User: The target is a DUF4258 domain-containing protein: MLKPTYHFEKRIAQRGISRAMVKWTIDNGEIKGDKFITTRKIIRSIISKMNARITKLDRLKTKFKHFNVARLIDKARNRLLVQKKIALKILAKGGVVVVVDNAALITAYDVDSYKKY

The starting binder is this nanobody, numbered sequentially: QVQLQESGGGLVQPGGSLRLSCAASGDLDSVYYMGWYRQAPGHQRELVAVKYPNGRSKYTESVKGRFTISRDNARKMVYLQMNSLKPEDTAVYYCNAYLLRDVGGRLVRTNYWGQGTQVTVSS

Predicted structure:
Amino acid sequence: MLKPTYHFEKRIAQRGISRAMVKWTIDNGEIKGDKFITTRKIIRSIISKMNARITKLDRLKTKFKHFNVARLIDKARNRLLVQKKIALKILAKGGVVVVVDNAALITAYDVDSYKKY
Amino acid sequence: QVQLQESGGGLVQPGGSLRLSCAASGDLDSVYYMGWYRQAPGHQRELVAVKYPNGRSKYTESVKGRFTISRDNARKMVYLQMNSLKPEDTAVYYCNAYLLRDVGGRLVRTNYWGQGTQVTVSS
């Protein structure tokens, strides 16, 4: 018999919350009680820092275009772009909350849906 | 499997300091973060501090600037330095290893806990 946690996995998929968004929220969210919380303010601040770093890497790539280090610069830039894409998806939902209680499967919900409950 | 053993709790006056220690053993490669939780009588257990493998730390708001989580990877130790202690910090403190695995398209978490150590802040 399937447990409530399997039902939860179906529900987070229906809300458009990916595994990457859950991990991003655990990594970057504010701690409150048994939760990691991202808000629009937190997410926008992080995106601003990512944009600044991407700009710096773009300048470095141009400066070192013909050297082996350009490959490392591209790798770092691509990692930031992936993280920024995830952050933008979370921002579109108004933030994500991840509950880190003792359940076997992760519990997560978006801030806008949480407010309606 | 991960085994955790806390030490360093005790009785201290307001404004005092304590250092909690957590000895970790077992399969630590799968750990997503190490952390400290606390639970006071009549309250829900709350996350106090986390230490990520990349060296970043996070704290619940009420302990920022007063508590410091640190990790000694060579000794497999996690510490919580608690300064400027207040009566509201009184709780049983638990060391925690949080594992997050991606299994068949699902995120599966496993928590390992120590037995807890009592911290009492009282005049």

Model: Every structure and binding outcome here is a prediction from a modeled interface, not a measurement.

User: The binder's Arg109, in CDR3, lies along the target's Val99 to Ile106 stretch, hydrogen bonding to its backbone and forming a salt bridge with Asp101. Is predicted binding enhanced by R109Q?

Model: Yes, it is enhanced, and this mutant becomes the current lead. The binder shifts position, and Gln109 pairs backbone to backbone with the target's Lys3, hydrogen bonds to the Leu105 backbone, and rests against Thr5, Ala104 and Leu105. The binder also loses contact with the target's Gly33 and Val100, while its Leu99 reaches the target's Leu2. A shorter, neutral side chain may let CDR3 settle against the target's N-terminal segment, outweighing the lost salt bridge.

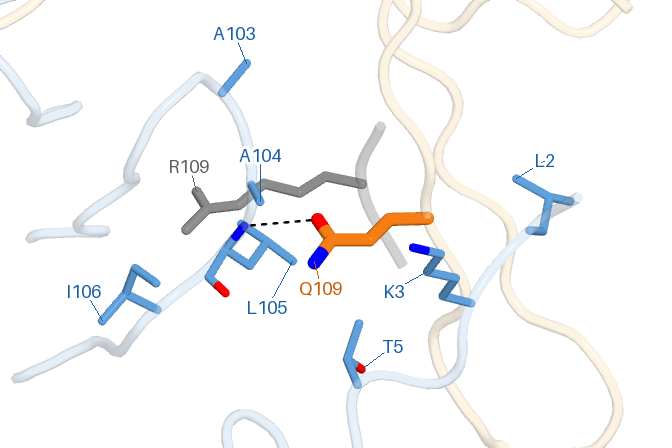
R109Q is shown with the old side chain in gray, the new one in orange, and target residues including Lys3, Thr5, Ala104 and Leu105 in blue. Only one of the repeated predictions is pictured each time, with dashes for its possible hydrogen bonds; the text follows the consensus of the predictions, so the two can differ.

User: Imagine a binder that differs from the current lead only by Y98K, in CDR3, where Tyr98 just grazes the target's Ala103 and Leu105. How would its modeled affinity compare?

Model: Its predicted affinity is far lower. No reliable bound arrangement emerges, so the lysine's contacts are unknown. The tyrosine's light contact does not explain so large a loss, though its ring may support the binder's own loop.

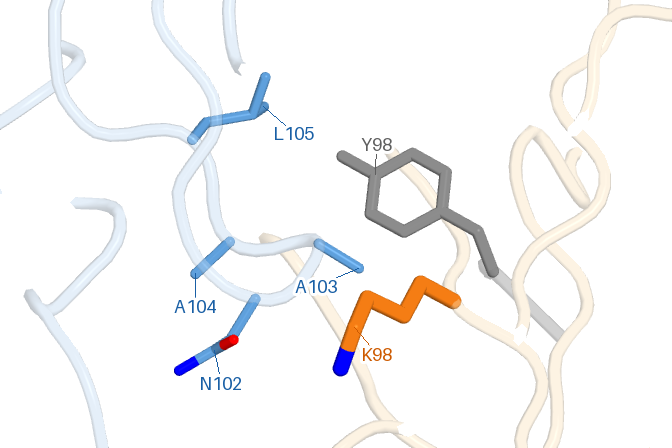
Y98K is shown with the target's Asn102, Ala103, Ala104 and Leu105.

User: The binder's Gln109 bonds to the target's backbone at Lys3 and Leu105 and sits against Thr5 and Ala104. Is the target expected to be bound less tightly after Q109K?

Model: Yes, far less tightly in the prediction, and the mutant cannot be placed on the target with confidence. Both lysine and arginine trail glutamine, which suggests that a neutral amide suits this spot near the target's Lys3. Arginine may cope better than lysine because its broad tip offers more ways to hydrogen bond.

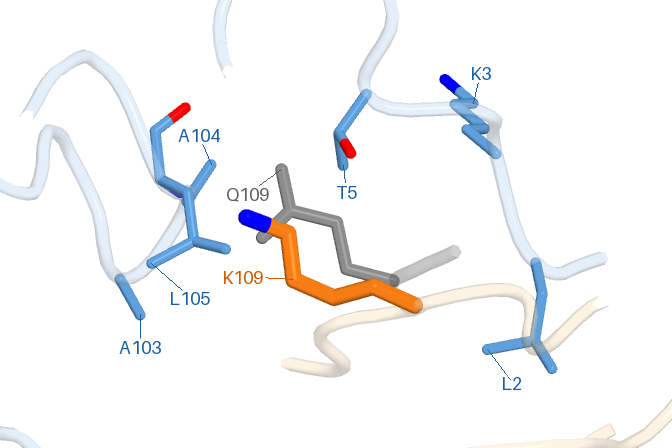
Q109K is laid onto the current lead's pose, beside the target's Lys3, Thr5, Ala104 and Leu105.

User: In CDR2, the binder's Lys58 hydrogen bonds to the target's backbone at Ile26, Asp27 and Gly29 and leans on Ile31. Is predicted binding lower or higher after K58Q?

Model: Much lower, with no trustworthy model of the complex. Lysine appears to cap the end of a target helix, where exposed carbonyl oxygens welcome a positive charge. Glutamine is shorter and neutral, and probably cannot do that job.

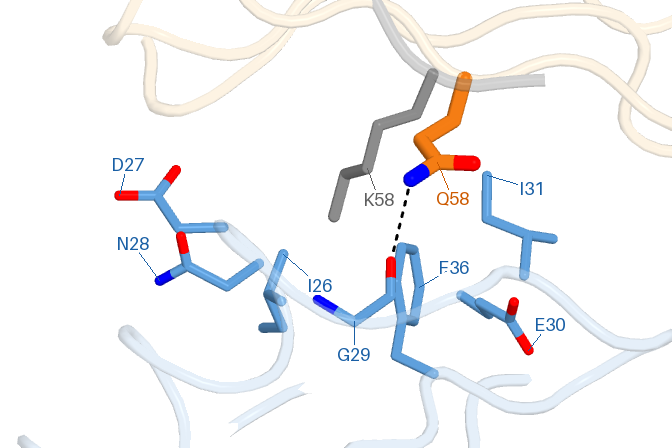
K58Q is shown with target residues including Ile26, Asp27, Gly29 and Ile31.

User: The binder's Asp102, in CDR3, forms salt bridges with the target's Arg19 and Lys23. Does D102N give the target a stronger predicted partner than the current lead?

Model: No, it is predicted to be a weaker one. Asn102 only brushes Arg19, and the binder's Val50 and Arg101 lose touch with the target's Ile31 and Leu2, respectively. Asparagine is nearly the same size as aspartate, so the negative charge is probably what this basic patch favors.

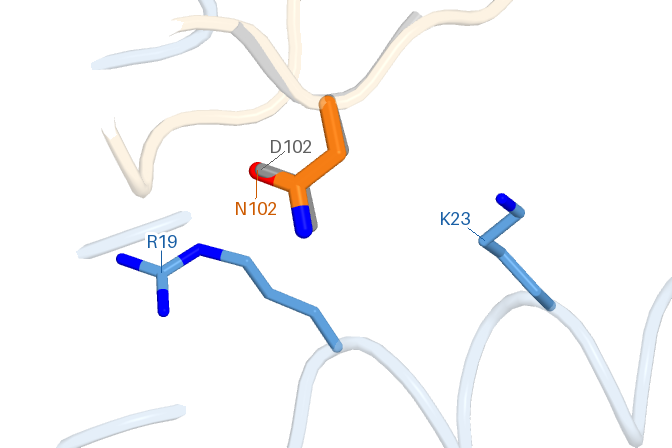
D102N is shown with the target's Arg19 and Lys23.

User: The binder's Asn111, also in CDR3, touches the target's Ala103 and hydrogen bonds to its backbone. Does N111Q enhance modeled binding?

Model: No, modeled binding is greatly diminished. Gln111 keeps those contacts and adds the target's Ala104, but farther away the binder's Tyr32, Tyr33 and Val50 lose their packing against the target's Asp27, Phe36 and Ile31, respectively. Fitting in the extra methylene may nudge the binder away from that other patch.

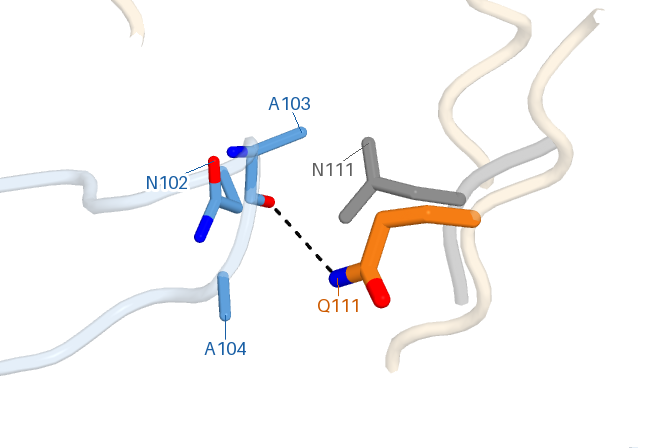
N111Q is shown with the target's Asn102, Ala103 and Ala104.

User: In CDR1, the binder's Tyr32 lies against the target's Ile26 and Asp27 and hydrogen bonds to Asp27. With Y32F as the only difference, how would computed affinity compare with the current lead's?

Model: Computed affinity is far lower. Phe32 touches the target's Lys23 and Ile26 but has no hydroxyl to offer Asp27. The binder's Arg56 gains a salt bridge to that aspartate, while its Lys58 loses the bond to the target's Ile26. The hydroxyl likely helps hold this region in register.

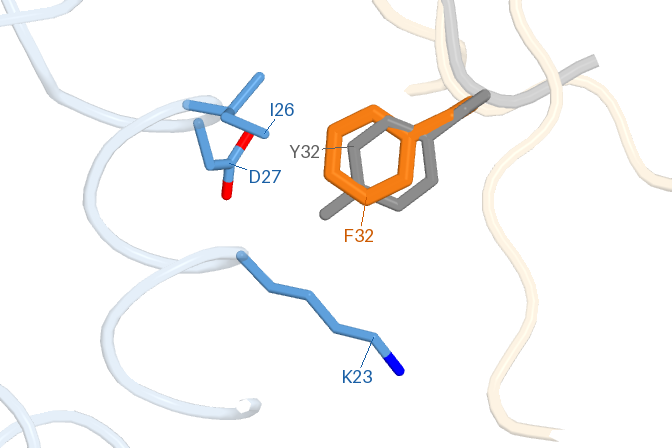
Y32F is shown with the target's Lys23, Ile26 and Asp27.

User: K58R puts arginine in place of the binder lysine that bonds to the target's backbone at Ile26, Asp27 and Gly29. Is the target predicted to be held less tightly?

Model: Yes, a looser hold is expected. Arg58 keeps the Gly29 bond and the contact with the target's Ile31, but gives up the bonds to Ile26 and Asp27. The loss is smaller than with glutamine, suggesting that positive charge helps and that lysine's compact tip fits these carbonyls better.

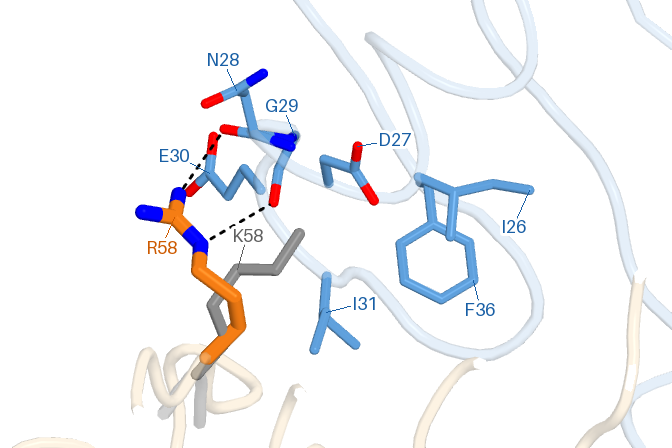
K58R is shown with target residues including Ile26, Asp27, Gly29 and Ile31.

User: The binder's Tyr59, in CDR2, makes only glancing contact with the target's Ile31. Is modeled binding lower or higher after Y59F?

Model: Neither; it is predicted to be essentially the same, and the current lead keeps its tyrosine. Phe59 skims Ile31 just as lightly. Unlike the hydroxyl of the binder's Tyr32, this one seems to add little to the interface.

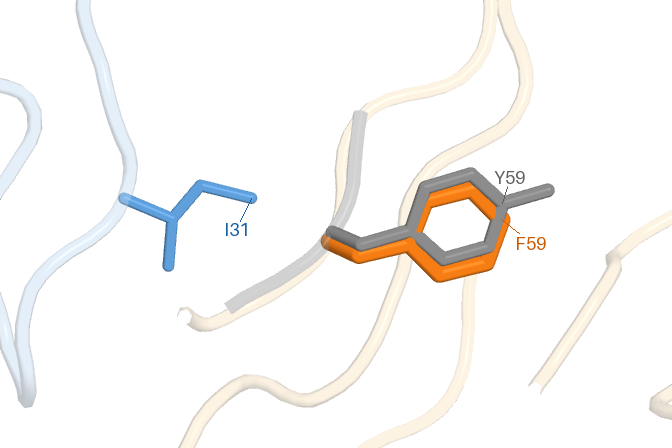
Y59F is shown with the target's Ile31.

User: At the base of CDR3, the binder's Asn96 scarcely reaches the target's Ala103. Would N96D be expected to give the target a stronger partner?

Model: No, the prediction is a far weaker one, with no dependable placement on the target. So faint a contact does not account for that. One possibility is that a negative charge is costly in a partly enclosed position.

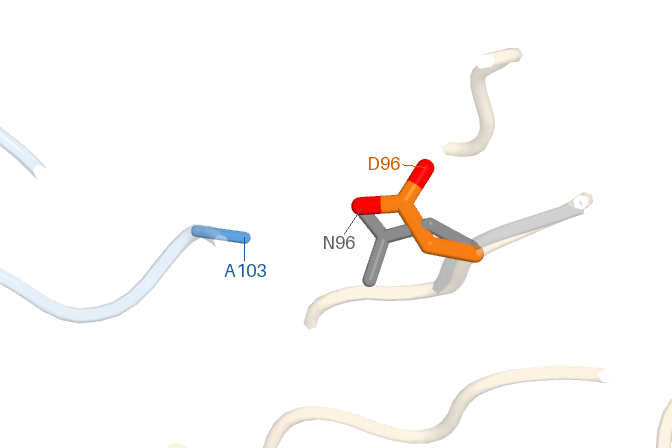
N96D is laid onto the current lead's pose, beside the target's Ala103.

User: The binder's Val50, in CDR2, sits against the target's Ile31. Is predicted binding enhanced in the V50T mutant?

Model: No, it is sharply diminished, and the modeled complex is too uncertain to read contacts from. Threonine has much the same shape as valine but swaps a methyl for a hydroxyl. Burying that polar group against isoleucine probably costs it its water without supplying a new partner.

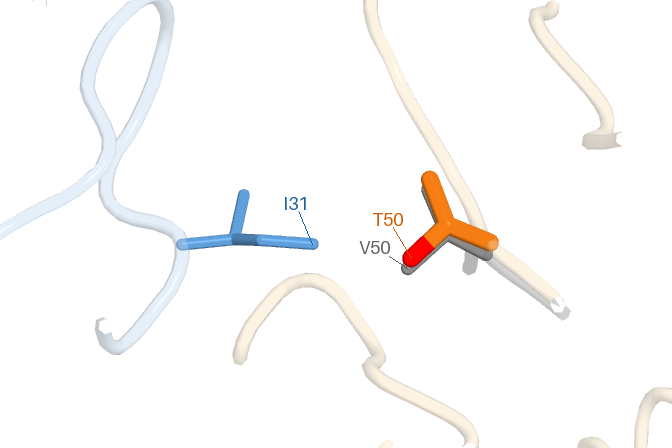
V50T is shown with the target's Ile31.

User: Suppose the only mutation is Y32Q, replacing the binder tyrosine that touches the target's Ile26 and bonds to Asp27. How would predicted affinity compare?

Model: It is predicted to be lower than the current lead's. Gln32 still bonds to Asp27 and adds a bond to the target's Lys23 backbone, but the Ile26 contact goes, as do the bonds from the binder's Lys58 to the target's backbone. Glutamine costs less than phenylalanine, so the polar link may matter more than the ring, with tyrosine supplying both.

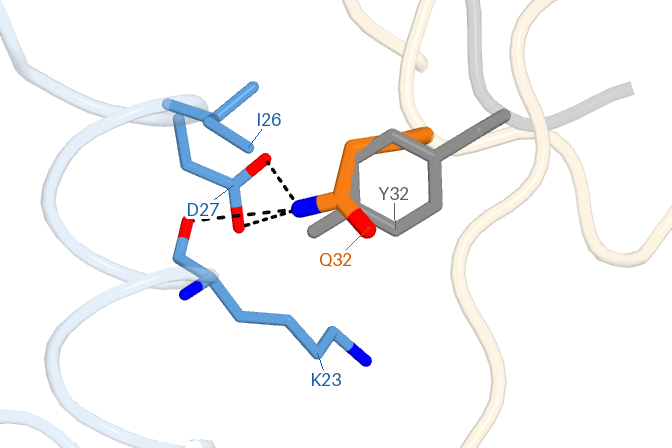
Y32Q is shown with the target's Lys23, Ile26 and Asp27.

User: Y59R puts arginine where the binder's Tyr59 grazes the target's Ile31. Will the target be bound less tightly in the model?

Model: Yes, modeled binding is less tight. Arg59 also just grazes Ile31, so the local contacts do not explain the drop. Elsewhere, despite some added packing, the binder's Asp102 loses its salt bridge to the target's Lys23. Since phenylalanine is tolerated, an aromatic ring here may support the binder's own structure.

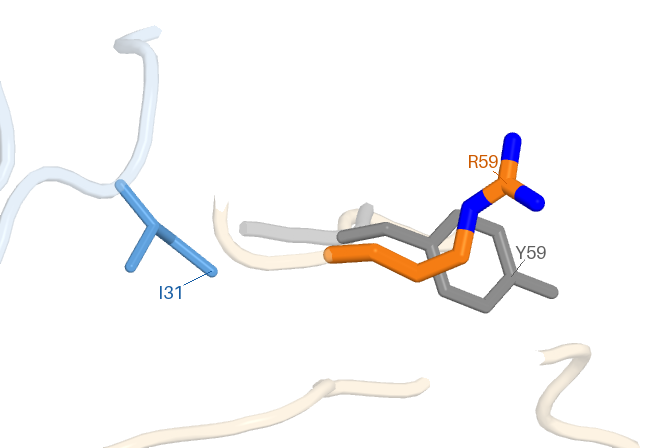
Y59R is shown with the target's Ile31.

User: The binder's Leu107, in CDR3, nestles against the target's Thr5, Phe8 and Arg19, while its backbone bonds to Thr5 and Glu9. Is computed binding lower or higher after L107I?

Model: Computed binding is lower. Ile107 keeps the hydrogen bonds and still meets Phe8 and Arg19, but its packing moves from Thr5 to Glu9, and the binder's Val50 parts from the target's Ile31. Branching next to the backbone probably fits this hollow less well.

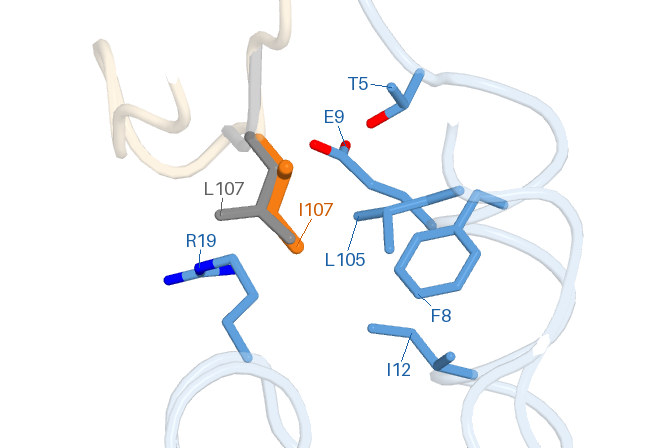
L107I is shown with target residues including Thr5, Phe8, Glu9 and Arg19.

User: L107V replaces that same leucine between the target's Thr5, Phe8 and Arg19. Does it make a stronger predicted partner than the current lead?

Model: No, a much weaker one is predicted, and its position on the target is unresolved. Valine branches early, like isoleucine, and is also smaller. The larger loss suggests that this site needs leucine's reach as well as its shape.

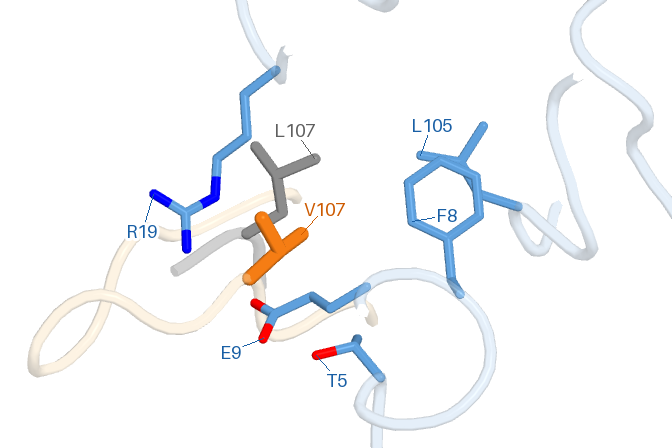
L107V is shown with the target's Thr5, Phe8, Glu9, Arg19 and Leu105.

User: K58E reverses the charge of the binder lysine bonded to the target's backbone at Ile26, Asp27 and Gly29. Is predicted binding enhanced?

Model: No, it is greatly diminished, and no convincing complex is predicted. Glutamate cannot donate hydrogen bonds to carbonyl oxygens, and the target's nearby Asp27 and Glu30 may repel it. That fits the preference for positive charge suggested by glutamine and arginine.

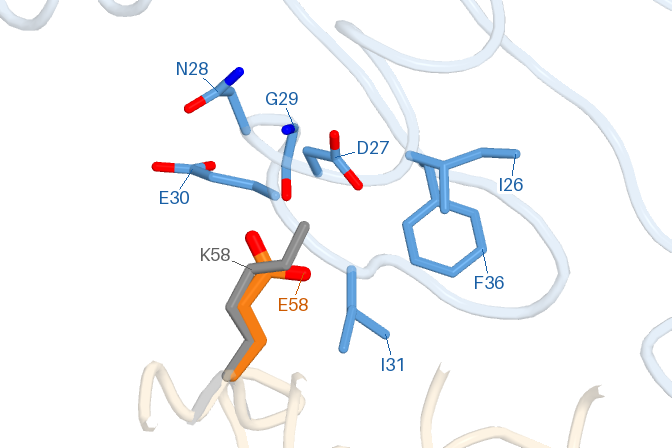
K58E is laid onto the current lead's pose, beside target residues including Ile26, Asp27, Gly29 and Glu30.

User: The binder's Val108, in CDR3, touches the target's Leu2 and Lys3. If a mutant differs from the current lead only by V108L, how does its modeled affinity compare?

Model: Its modeled affinity is higher, and it becomes the current lead. Leu108 keeps those contacts and extends to the target's Pro4. Nearby, the binder's Arg106 gains a salt bridge with the target's Glu9, its Leu107 presses against that same glutamate, and its Asp102 adds packing against the target's Lys23. The longer side chain likely covers the N-terminal segment more fully and helps seat the loop.

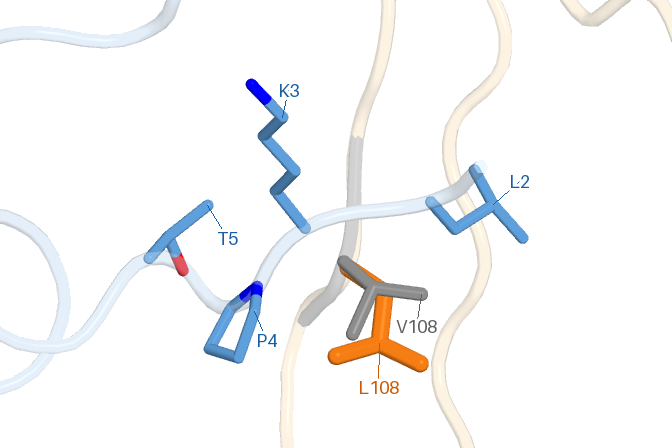
V108L is shown with the target's Leu2, Lys3, Pro4 and Thr5.

User: Which design comes out best overall?

Model: The nanobody carrying R109Q and V108L, which is predicted to bind far better than the starting one: QVQLQESGGGLVQPGGSLRLSCAASGDLDSVYYMGWYRQAPGHQRELVAVKYPNGRSKYTESVKGRFTISRDNARKMVYLQMNSLKPEDTAVYYCNAYLLRDVGGRLLQTNYWGQGTQVTVSS

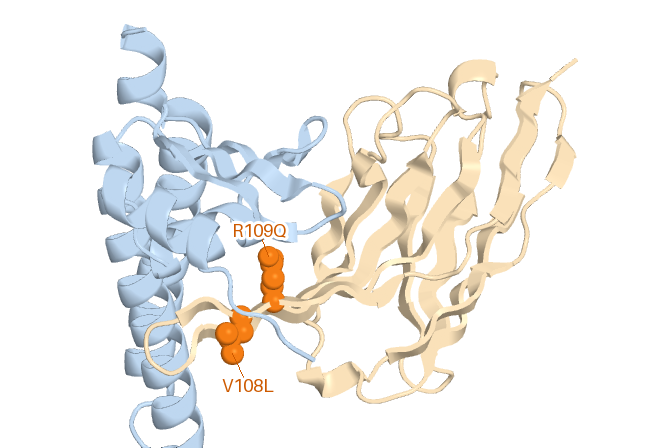
The whole final complex is shown with the target in pale blue, the binder in pale orange, and the side chains changed by R109Q and V108L as orange spheres.

User: What does this target want from a binder?

Model: The predictions favor a CDR3 that runs along the target's N-terminal segment. On the binder, that means Leu107 for the hollow by the target's Phe8, Leu108 to cover the target's Leu2 to Pro4, and a neutral Gln109 beside the target's Thr5 and Leu105. They also favor the binder's acidic Asp102 facing the target's Arg19 and Lys23, and its short Asn111 against the target's Ala103.

Around the target's Ile26 to Ile31, the favored binder residues are Tyr32 with both ring and hydroxyl, a nonpolar Val50, and Lys58 for the exposed carbonyls. Binder position 59 accepts either tyrosine or phenylalanine.

On the binder, the predictions argue against new charges at 59, 96 and 98, even though those positions hardly meet the target. They also disfavor a positive charge at 109, removing the charge at 58 or 102, early branching at 107 and extra length at 111.